# Side-chain replacements in a minibinder against isopentenyl-diphosphate Delta-isomerase

A glutamate on a surface helix, its negative charge set beside a stretch of small and nonpolar residues, distinguishes the site studied here. The target is isopentenyl-diphosphate Delta-isomerase from *Nocardia brasiliensis*, and the binder is a 77-residue miniprotein. All structures and outcomes described are computed, and none comes from an experiment.

Target sequence: MALAHQAPGRLHRAFSVLLYDADGRVLLQQRAAVKTRFPAQWANTCCGHPAPGEPVEAAAAVRLSEEMGLATALTEVGVYRYHAEDSATGRVEFEWDHVLVGKLTAGAPRPDPAEVADYAWIHPDALREKLIADPGSYTPWLAGVLDVAEQAVTGTSPR

Starting binder sequence: NHHFNFDPNESDEEFQELVYQILQRKKEIRRNGASAEEVQEIIDQLKQMLRQSTDPERREILEIVLSLYEYTLSQIQ

A model of the two together, with the target as the first chain:
């Protein structure tokens, strides 16, 4: 379990969604190649930044509906803290990434092609093997987001 | 404004298609705008769908969609 720390840069609220199917596979999206940040990389189901004062669950539901064409119940299961350097400003930005999980038992994603190039269902064990073998194809937060979600599902605290 | 054809006894696939169409309309509203009256009409349809629905899983999905539209309405007014 990561501890919250004060940081010299800016703190940003974020959310990351992971949807699971009945077989325990997680839904990934591939970011559209035209995006300025992390183009063409594979990420969790969707993510974003709430507006100031916006509840995280509401922002996540809106983003999921718009990017992936899905509506399902989302439950916050933890926070993944990480940092990123903003290349435009040179500042270190700290993300307070609220991890939300949900199930998709019927229907299929219908991604917005302006935001999402592709999607895939993958078992978490297979995903972890790919993250090790080819880390550059995946967004830098995906492994940490997956850790938070899996710890909550199993009830196992990180050591 | 859109009128959505809802059948409480439709298949799961038909229900998922309906949900998708309602979500696409909301996305269109955010991009292009709509009057509060147009948004309220869709909210009223969603409330009617909820009154007709008994399946807990479908009701949960419809409540989420309703909440998305109610948030949209609050941003207009």
């Amino acid at each position: 379990m990561a501890l919250a720390h004060q940081a010299p840069g800016r703190l940003h609220r974020a959310f990351s969604v992971l949807l699971y199917d009945a077989d325990g596979r997680v839904l990934l999206q591939q970011r559209a190649a035209v995006k300025t940040r992390f183009p063409a990389q594979w990420a969790n189901t969707c993510c974003g930044h709430p507006a100031p004062g916006e509840p995280v669950e509401a922002a996540a539901a809106v983003r999921l509906s718009e990017e992936m064409g899905l509506a399902t119940a989302l439950t916050e299961v933890g926070v993944y803290r990480y940092h990123a350097e903003d290349s435009a400003t040179g500042r270190v930005e700290f993300e307070w990434d609220h991890v939300l999980v949900g199930k998709l038992t019927a229907g299929a994603p219908r991604p917005d092609p302006a935001e999402v190039a592709d999607y895939a269902w993958i078992h978490p064990d297979a995903l972890r093997e790919k993250l090790i073998a080819d880390p550059g194809s995946y967004t830098p937060w995906l492994a940490g987001v997956l850790d938070v979600a899996e710890q909550a599902v199993t009830g196992t605290s990180p050591r | 404004n859109h009128h959505f054809n809802f059948d409480p006894n439709e298949s799961d696939e038909e229900f998922q298609e309906l949900v998708y169409q309602i979500l696409q309309r909301k996305k269109e509203i955010r991009r292009n705008g709509a009057s509060a009256e147009e948004v309220q009409e869709i909210i009223d349809q969603l409330k009617q769908m909820l009154r007709q629905s008994t399946d807990p899983e479908r009701r949960e999905i419809l409540e989420i969609v309703l909440s998305l539209y109610e948030y949209t309405l609050s941003q207009i007014q």

That glutamate is the target's Glu66. From helix 1 of the starting binder, Lys27 and Arg30 meet Glu66, Lys27 and Arg31 pair with the target's Asp112, and Glu17 pairs with its Arg110. Tyr20 and Leu23, with Ile64 and Leu68 from helix 3, cover the neighboring surface. Replacements are always in the binder, and each variant is compared with the template, the best design up to that point.

## 1. Positions 61 and 68

Changing isoleucine 61 to glutamine and leucine 68 to serine, both in helix 3, is predicted to be damaging. Gln61 gains a hydrogen bond to the backbone of the target's Ala71, which isoleucine only grazes. Ser68, however, loses the leucine's contact with the target's Ala61 and Val62. The lost nonpolar packing probably outweighs the new bond, and the starting design remains the template.

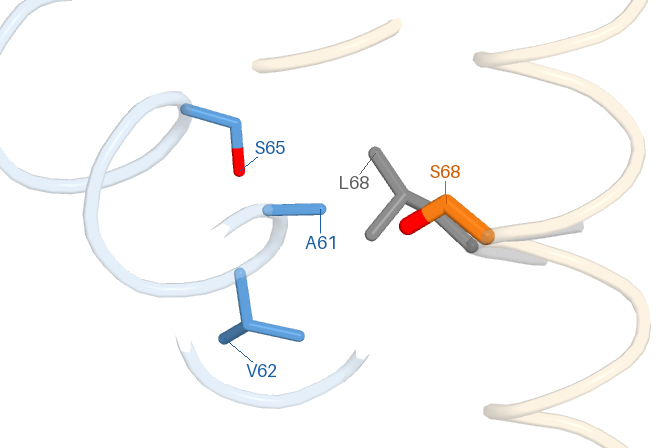
Leucine 68 to serine beside target Ala61, Val62 and Ser65, with the old side chain gray, the new one orange and target residues blue. Dashes in these pictures mark polar contacts in a single prediction; the text goes by what most predictions agree on, which may be fewer bonds.

## 2. Positions 20 and 64

With tyrosine 20 to phenylalanine and isoleucine 64 to valine, the design is expected to be a stronger binder. Phe20 lies against the target's Gly69 and Arg110, just as tyrosine does. Val64 keeps the target's Thr72 and Ala73 and adds Ala71, so the shorter side chain may sit more snugly on this loop, although neither replacement is tested alone. Both enter the template.

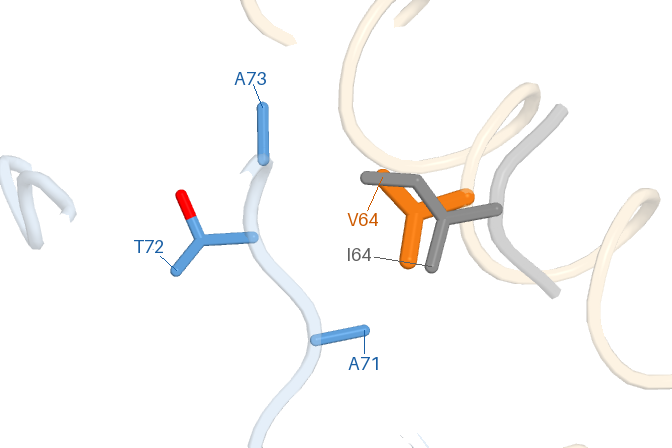
Isoleucine 64 to valine beside target Ala71, Thr72 and Ala73.

## 3. Positions 27 and 30

Replacing lysine 27 with isoleucine and arginine 30 with lysine, in helix 1, is predicted to be severely damaging. Ile27 still touches the target's Glu66 but can form neither the hydrogen bond to its backbone nor the salt bridge with Asp112. Lys30 retains the salt bridge with Glu66 while losing the arginine's packing against it and Val62. Weaker anchoring on these acidic residues is the likely cause, and neither replacement is kept.

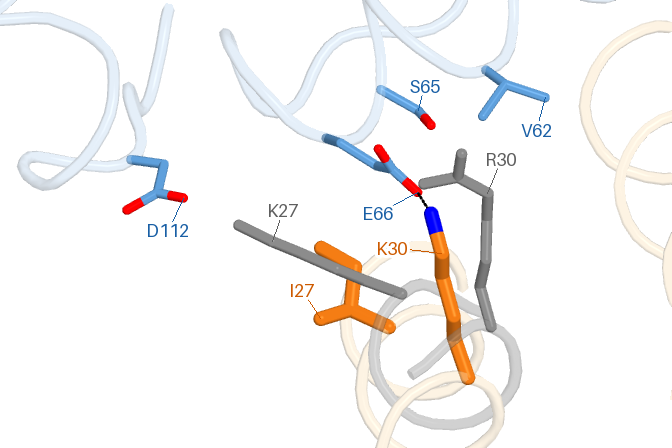
Lysine 27 to isoleucine and arginine 30 to lysine near target Val62, Ser65, Glu66 and Asp112.

## 4. Positions 20, 34, 68 and 71

The combination of phenylalanine 20 to tyrosine, alanine 34 to glycine, leucine 68 to isoleucine and tyrosine 71 to histidine is predicted to be advantageous. In helix 3, His71 preserves the tyrosine's contact with the target's Glu54, adds a hydrogen bond to it and reaches Ala58. The binder's Lys26 also gains a salt bridge with the target's Glu66. Tyr20 and Ile68 keep their predecessors' partners, and loop position 34 stays off the target. The new polar contacts plausibly explain the gain, but no single replacement can be credited. This variant becomes the template.

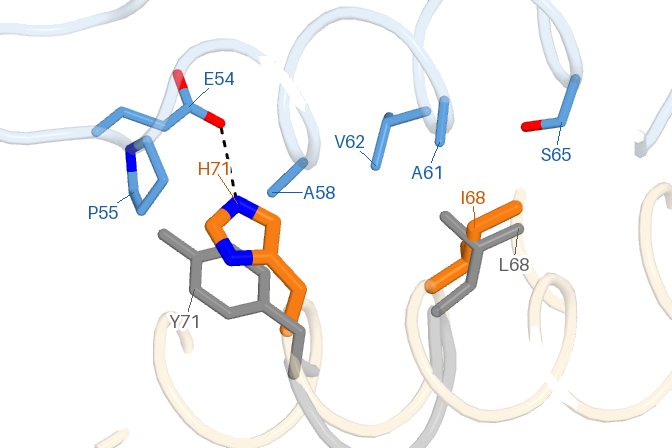
Tyrosine 71 to histidine and leucine 68 to isoleucine near target Glu54, Ala58, Ala61 and Val62.

## 5. Positions 16, 23, 61 and 64

A much weaker binder is expected from glutamine 16 to methionine, leucine 23 to asparagine, isoleucine 61 to methionine and valine 64 to alanine. The variant cannot be placed reliably on the target. In the template, Gln16 rests on the target's Ala106 and Gly107, and Leu23 on its Ser65, Leu70 and Ala71. A polar amide at 23 and a shortened side chain at 64 may strip away much of the nonpolar interface. The template stands.

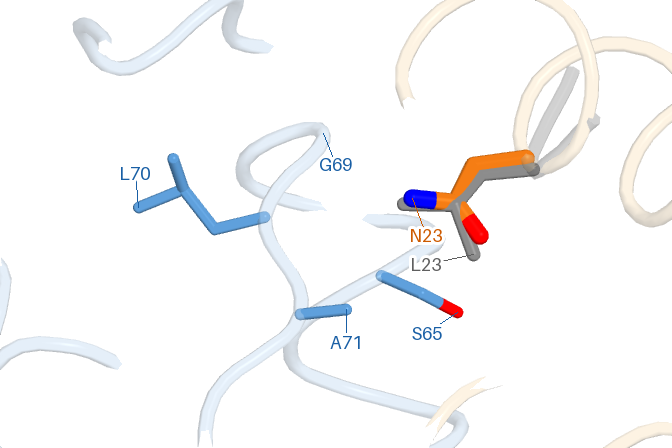
Leucine 23 to asparagine, laid onto the template's pose, near target Ser65, Gly69, Leu70 and Ala71.

## 6. Positions 28 and 61

Glutamate 28 to serine with isoleucine 61 to threonine is predicted to be tolerated, with no clear gain. Position 28 in helix 1 has no lasting partner either way, and Thr61 brushes the target's Ala71 as lightly as isoleucine. Neither is adopted.

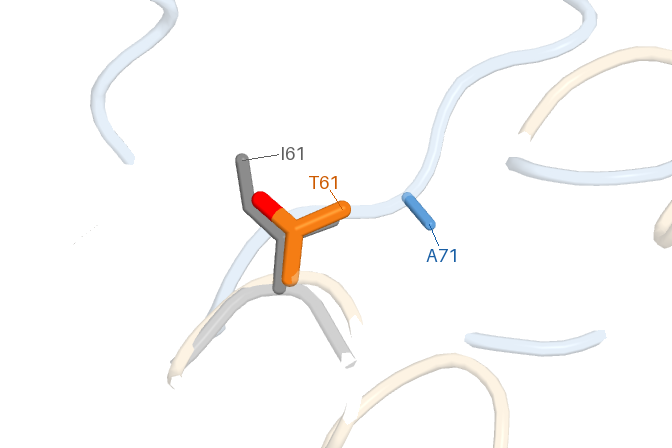
Isoleucine 61 to threonine beside target Ala71.

## 7. Positions 17 and 68

Glutamate 17 to glutamine together with isoleucine 68 to methionine is predicted to be highly damaging. No dependable binding mode emerges. Neutral glutamine cannot reproduce the salt bridge with the target's Arg110, and the longer, flexible methionine may fit its Ala61 and Val62 less well. Either could be responsible, and both are discarded.

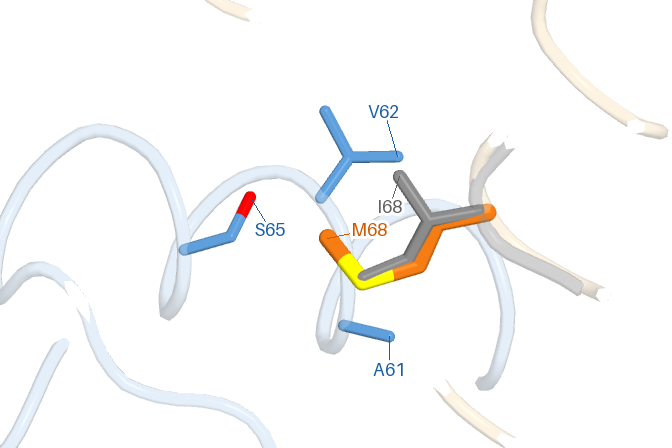
Isoleucine 68 to methionine, laid onto the template's pose, near target Ala61, Val62 and Ser65.

## 8. Positions 17 and 64

The variant carrying glutamate 17 to serine and valine 64 to isoleucine is expected to be a far weaker binder. Ser17 only skims the target's Arg110, so the salt bridge disappears. Ile64 covers the target's Thr72 and Ala73 but gives up Ala71, reversing the shift in variant 2. Both losses may contribute, and the template is retained.

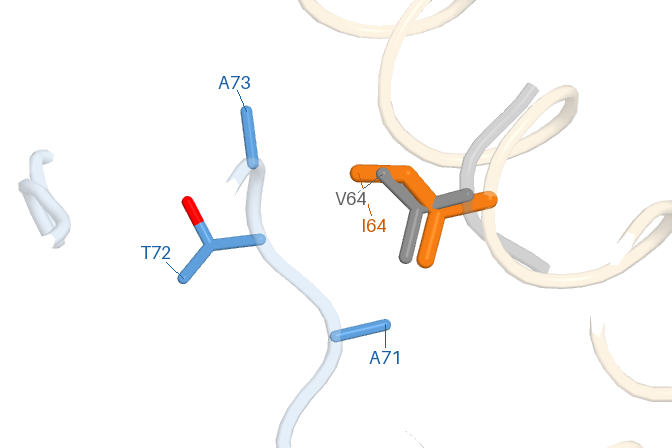
Valine 64 to isoleucine beside target Ala71, Thr72 and Ala73.

## 9. Positions 12 and 25

Aspartate 12 to glutamate and arginine 25 to lysine, both in helix 1, are predicted to be tolerated, leaving binding about level. The longer Glu12 reaches the target's Ala106, which aspartate does not, while position 25 remains uninvolved. This peripheral contact apparently adds little, and the template is unchanged.

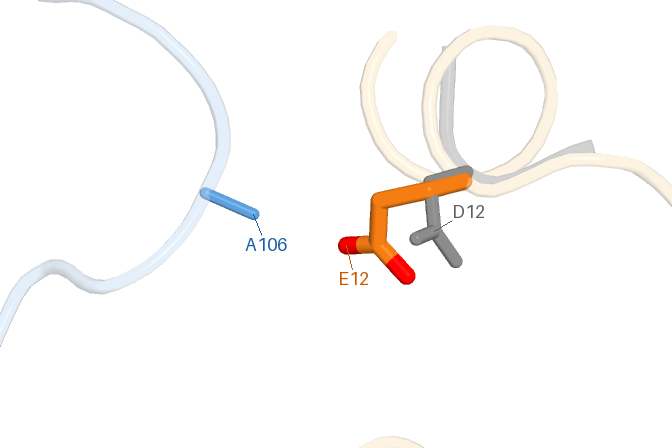
Aspartate 12 to glutamate beside target Ala106.

## 10. Positions 1 and 61

Asparagine 1 to glutamine with isoleucine 61 to threonine is predicted to be neutral. The terminal residue stays clear of the target, and Thr61 again just grazes its Ala71. Elsewhere, the binder's Glu57 gains a hydrogen bond to the target's Thr105, while Ile68 loses touch with the target's Val62. These shifts may cancel, and the variant is not carried forward.

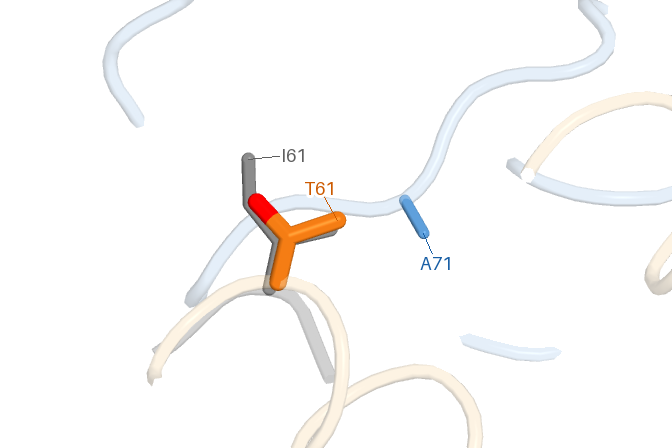
Isoleucine 61 to threonine next to target Ala71.

## 11. Positions 17, 20, 23 and 60

Glutamate 17 to leucine, tyrosine 20 to glutamate, leucine 23 to phenylalanine and glutamate 60 to proline are together predicted to be severely damaging. The binder's placement becomes uncertain. The target's Arg110 is deprived of both its original salt-bridge partner and the neighboring aromatic ring, and an acid at 20 does not appear to compensate. Phe23 adds bulk, while proline may distort helix 3 beside the target's Ala73. None is kept.

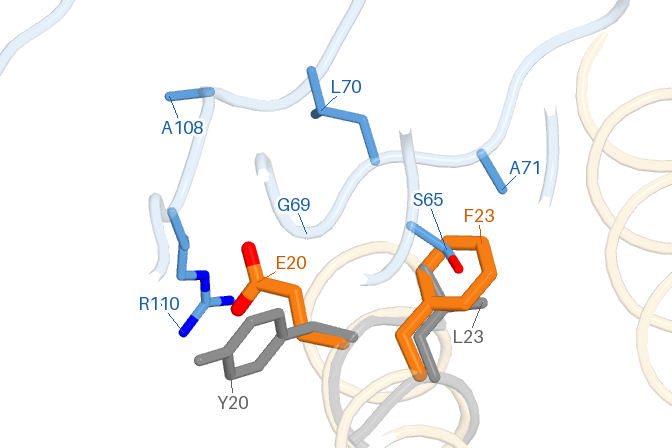
Leucine 23 to phenylalanine and tyrosine 20 to glutamate, laid onto the template's pose, near target Ser65, Gly69, Leu70, Ala71 and Arg110.

## 12. Positions 27, 31, 64 and 71

With lysine 27, arginine 31 and valine 64 each changed to asparagine, and histidine 71 to aspartate, a much weaker binder is expected. No trustworthy complex is obtained. Arg31 has no steady partner in this template, so the other replacements are likelier causes. Asn27 lacks the charge for the target's Asp112, Asn64 is polar where valine packs, and Asp71 could repel the target's Glu54. The template stays.

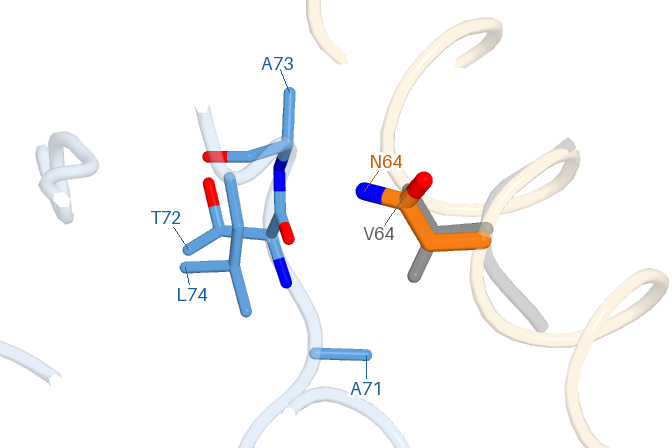
Valine 64 to asparagine near target Ala71, Thr72, Ala73 and Leu74.

## 13. Positions 19 and 23

Valine 19 to phenylalanine with leucine 23 to tryptophan is predicted to be very damaging. The binder finds no well-defined position. In the template, Val19 just reaches the target's Ala71, which Leu23 also covers. Two large rings on adjacent turns of helix 1 probably overcrowd this space, and both are dropped.

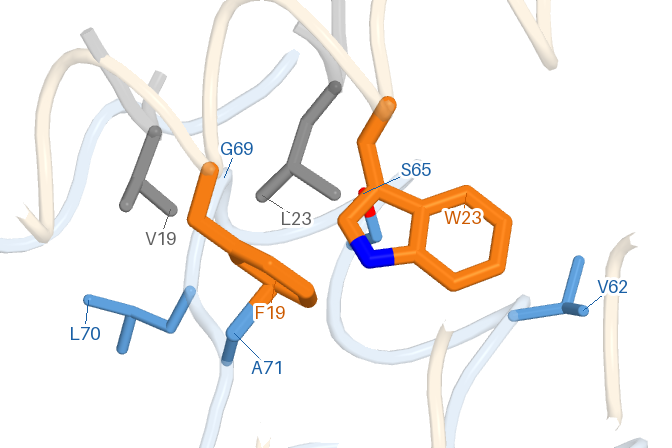
Leucine 23 to tryptophan and valine 19 to phenylalanine near target Val62, Ser65, Gly69, Leu70 and Ala71.

## 14. Positions 20, 68, 71 and 75

Tyrosine 20 to asparagine, isoleucine 68 to methionine, histidine 71 to asparagine and glutamine 75 to glutamate are expected to yield a far weaker binder. The modelled docking is unreliable. Asn20 offers no broad ring to the target's Gly69 and Arg110. Near the target's Glu54, the shorter Asn71 may miss the hydrogen bond, and Glu75 brings a like charge. The cause cannot be narrowed further, and the template is retained.

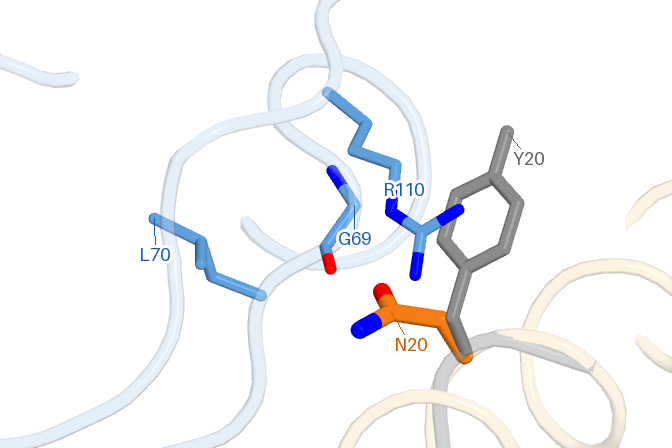
Tyrosine 20 to asparagine, laid onto the template's pose, near target Gly69, Leu70 and Arg110.

## 15. Positions 17 and 30

Changing glutamate 17 to alanine and arginine 30 to glutamine is predicted to be severely damaging. The binder docks differently, with Ala17 only brushing the target's Arg110 and Gln30 detached from its Glu66. The lost salt bridges lie far apart along helix 1, which suggests that together they help fix its orientation. Neither replacement is adopted.

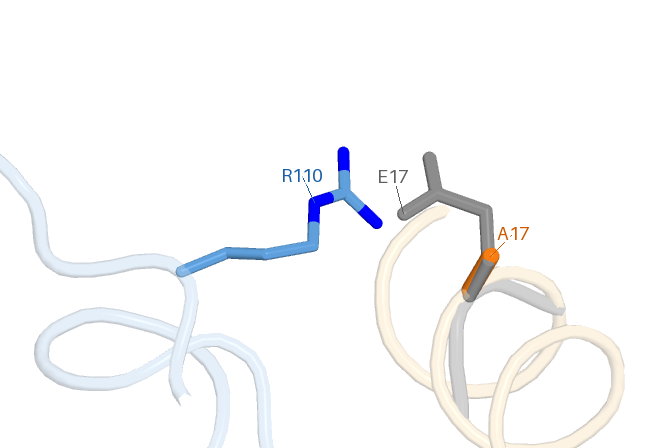
Glutamate 17 to alanine near target Arg110, with the old binder laid onto the new pose.

## 16. Positions 61 and 71

Isoleucine 61 to glycine with histidine 71 to tyrosine gives what is expected to be a much weaker binder. Tyr71 lies against the target's Glu54 and Pro55 but lacks the histidine's hydrogen bond and its contact with Ala58. Gly61 loses the slight contact with the target's Ala71 and may loosen helix 3. Since earlier templates also carry Tyr71, the glycine may share the responsibility. The template stands.

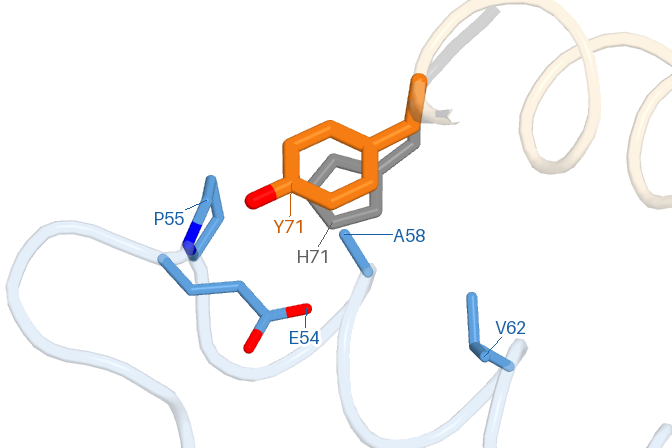
Histidine 71 to tyrosine near target Glu54, Pro55, Ala58 and Val62.

## 17. Positions 31 and 60

Arginine 31 to lysine and glutamate 60 to alanine are predicted to be tolerated, with little net change. Position 31 stays out of contact, and Ala60 gives up the glutamate's packing against the target's Ala73, which therefore seems dispensable. The template is kept.

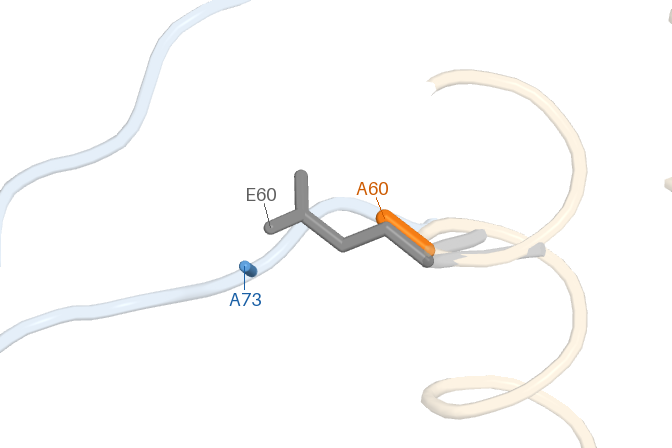
Glutamate 60 to alanine beside target Ala73.

## What the target asks of a binder

The best design overall is variant 4, which has a confidently modelled interface and is expected to be a stronger binder than the start. It differs from the start by Gly34, Val64, Ile68 and His71.

Final binder sequence: NHHFNFDPNESDEEFQELVYQILQRKKEIRRNGGSAEEVQEIIDQLKQMLRQSTDPERREILEVVLSIYEHTLSQIQ

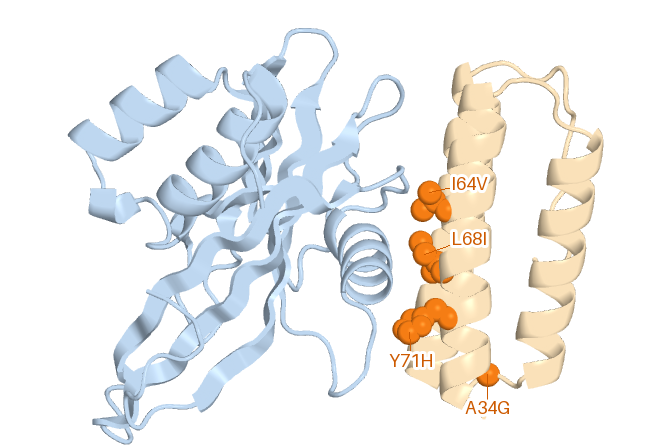
The final complex, with the target pale blue, the binder pale orange and side chains that differ from the start as orange spheres.

Because replacements come in groups, the preference at each position is an inference. Along helix 1, the predictions favor complementary charges: Glu17 for the target's Arg110, Lys27 for its Glu66 and Asp112, and Lys26 and Arg30 for Glu66. Between them, they favor an aromatic ring at 20, either tyrosine or phenylalanine, and a medium-sized aliphatic residue such as leucine at 23.

Along helix 3, they favor compact valine at 64 against the target's Ala71 to Ala73, leucine or isoleucine at 68 against its Ala61 and Val62, and histidine at 71 to hydrogen-bond with its Glu54. Binder positions 1, 12, 25, 28 and 31 accept mild changes, as do 60 with alanine and 61 with threonine.

The predictions argue against removing the charges at 17, 27 or 30, placing small polar residues at 20, 23, 64 or 68, and crowding 19 and 23 with large rings. They also suggest keeping added acids away from the target's Glu54, and proline or glycine out of helix 3.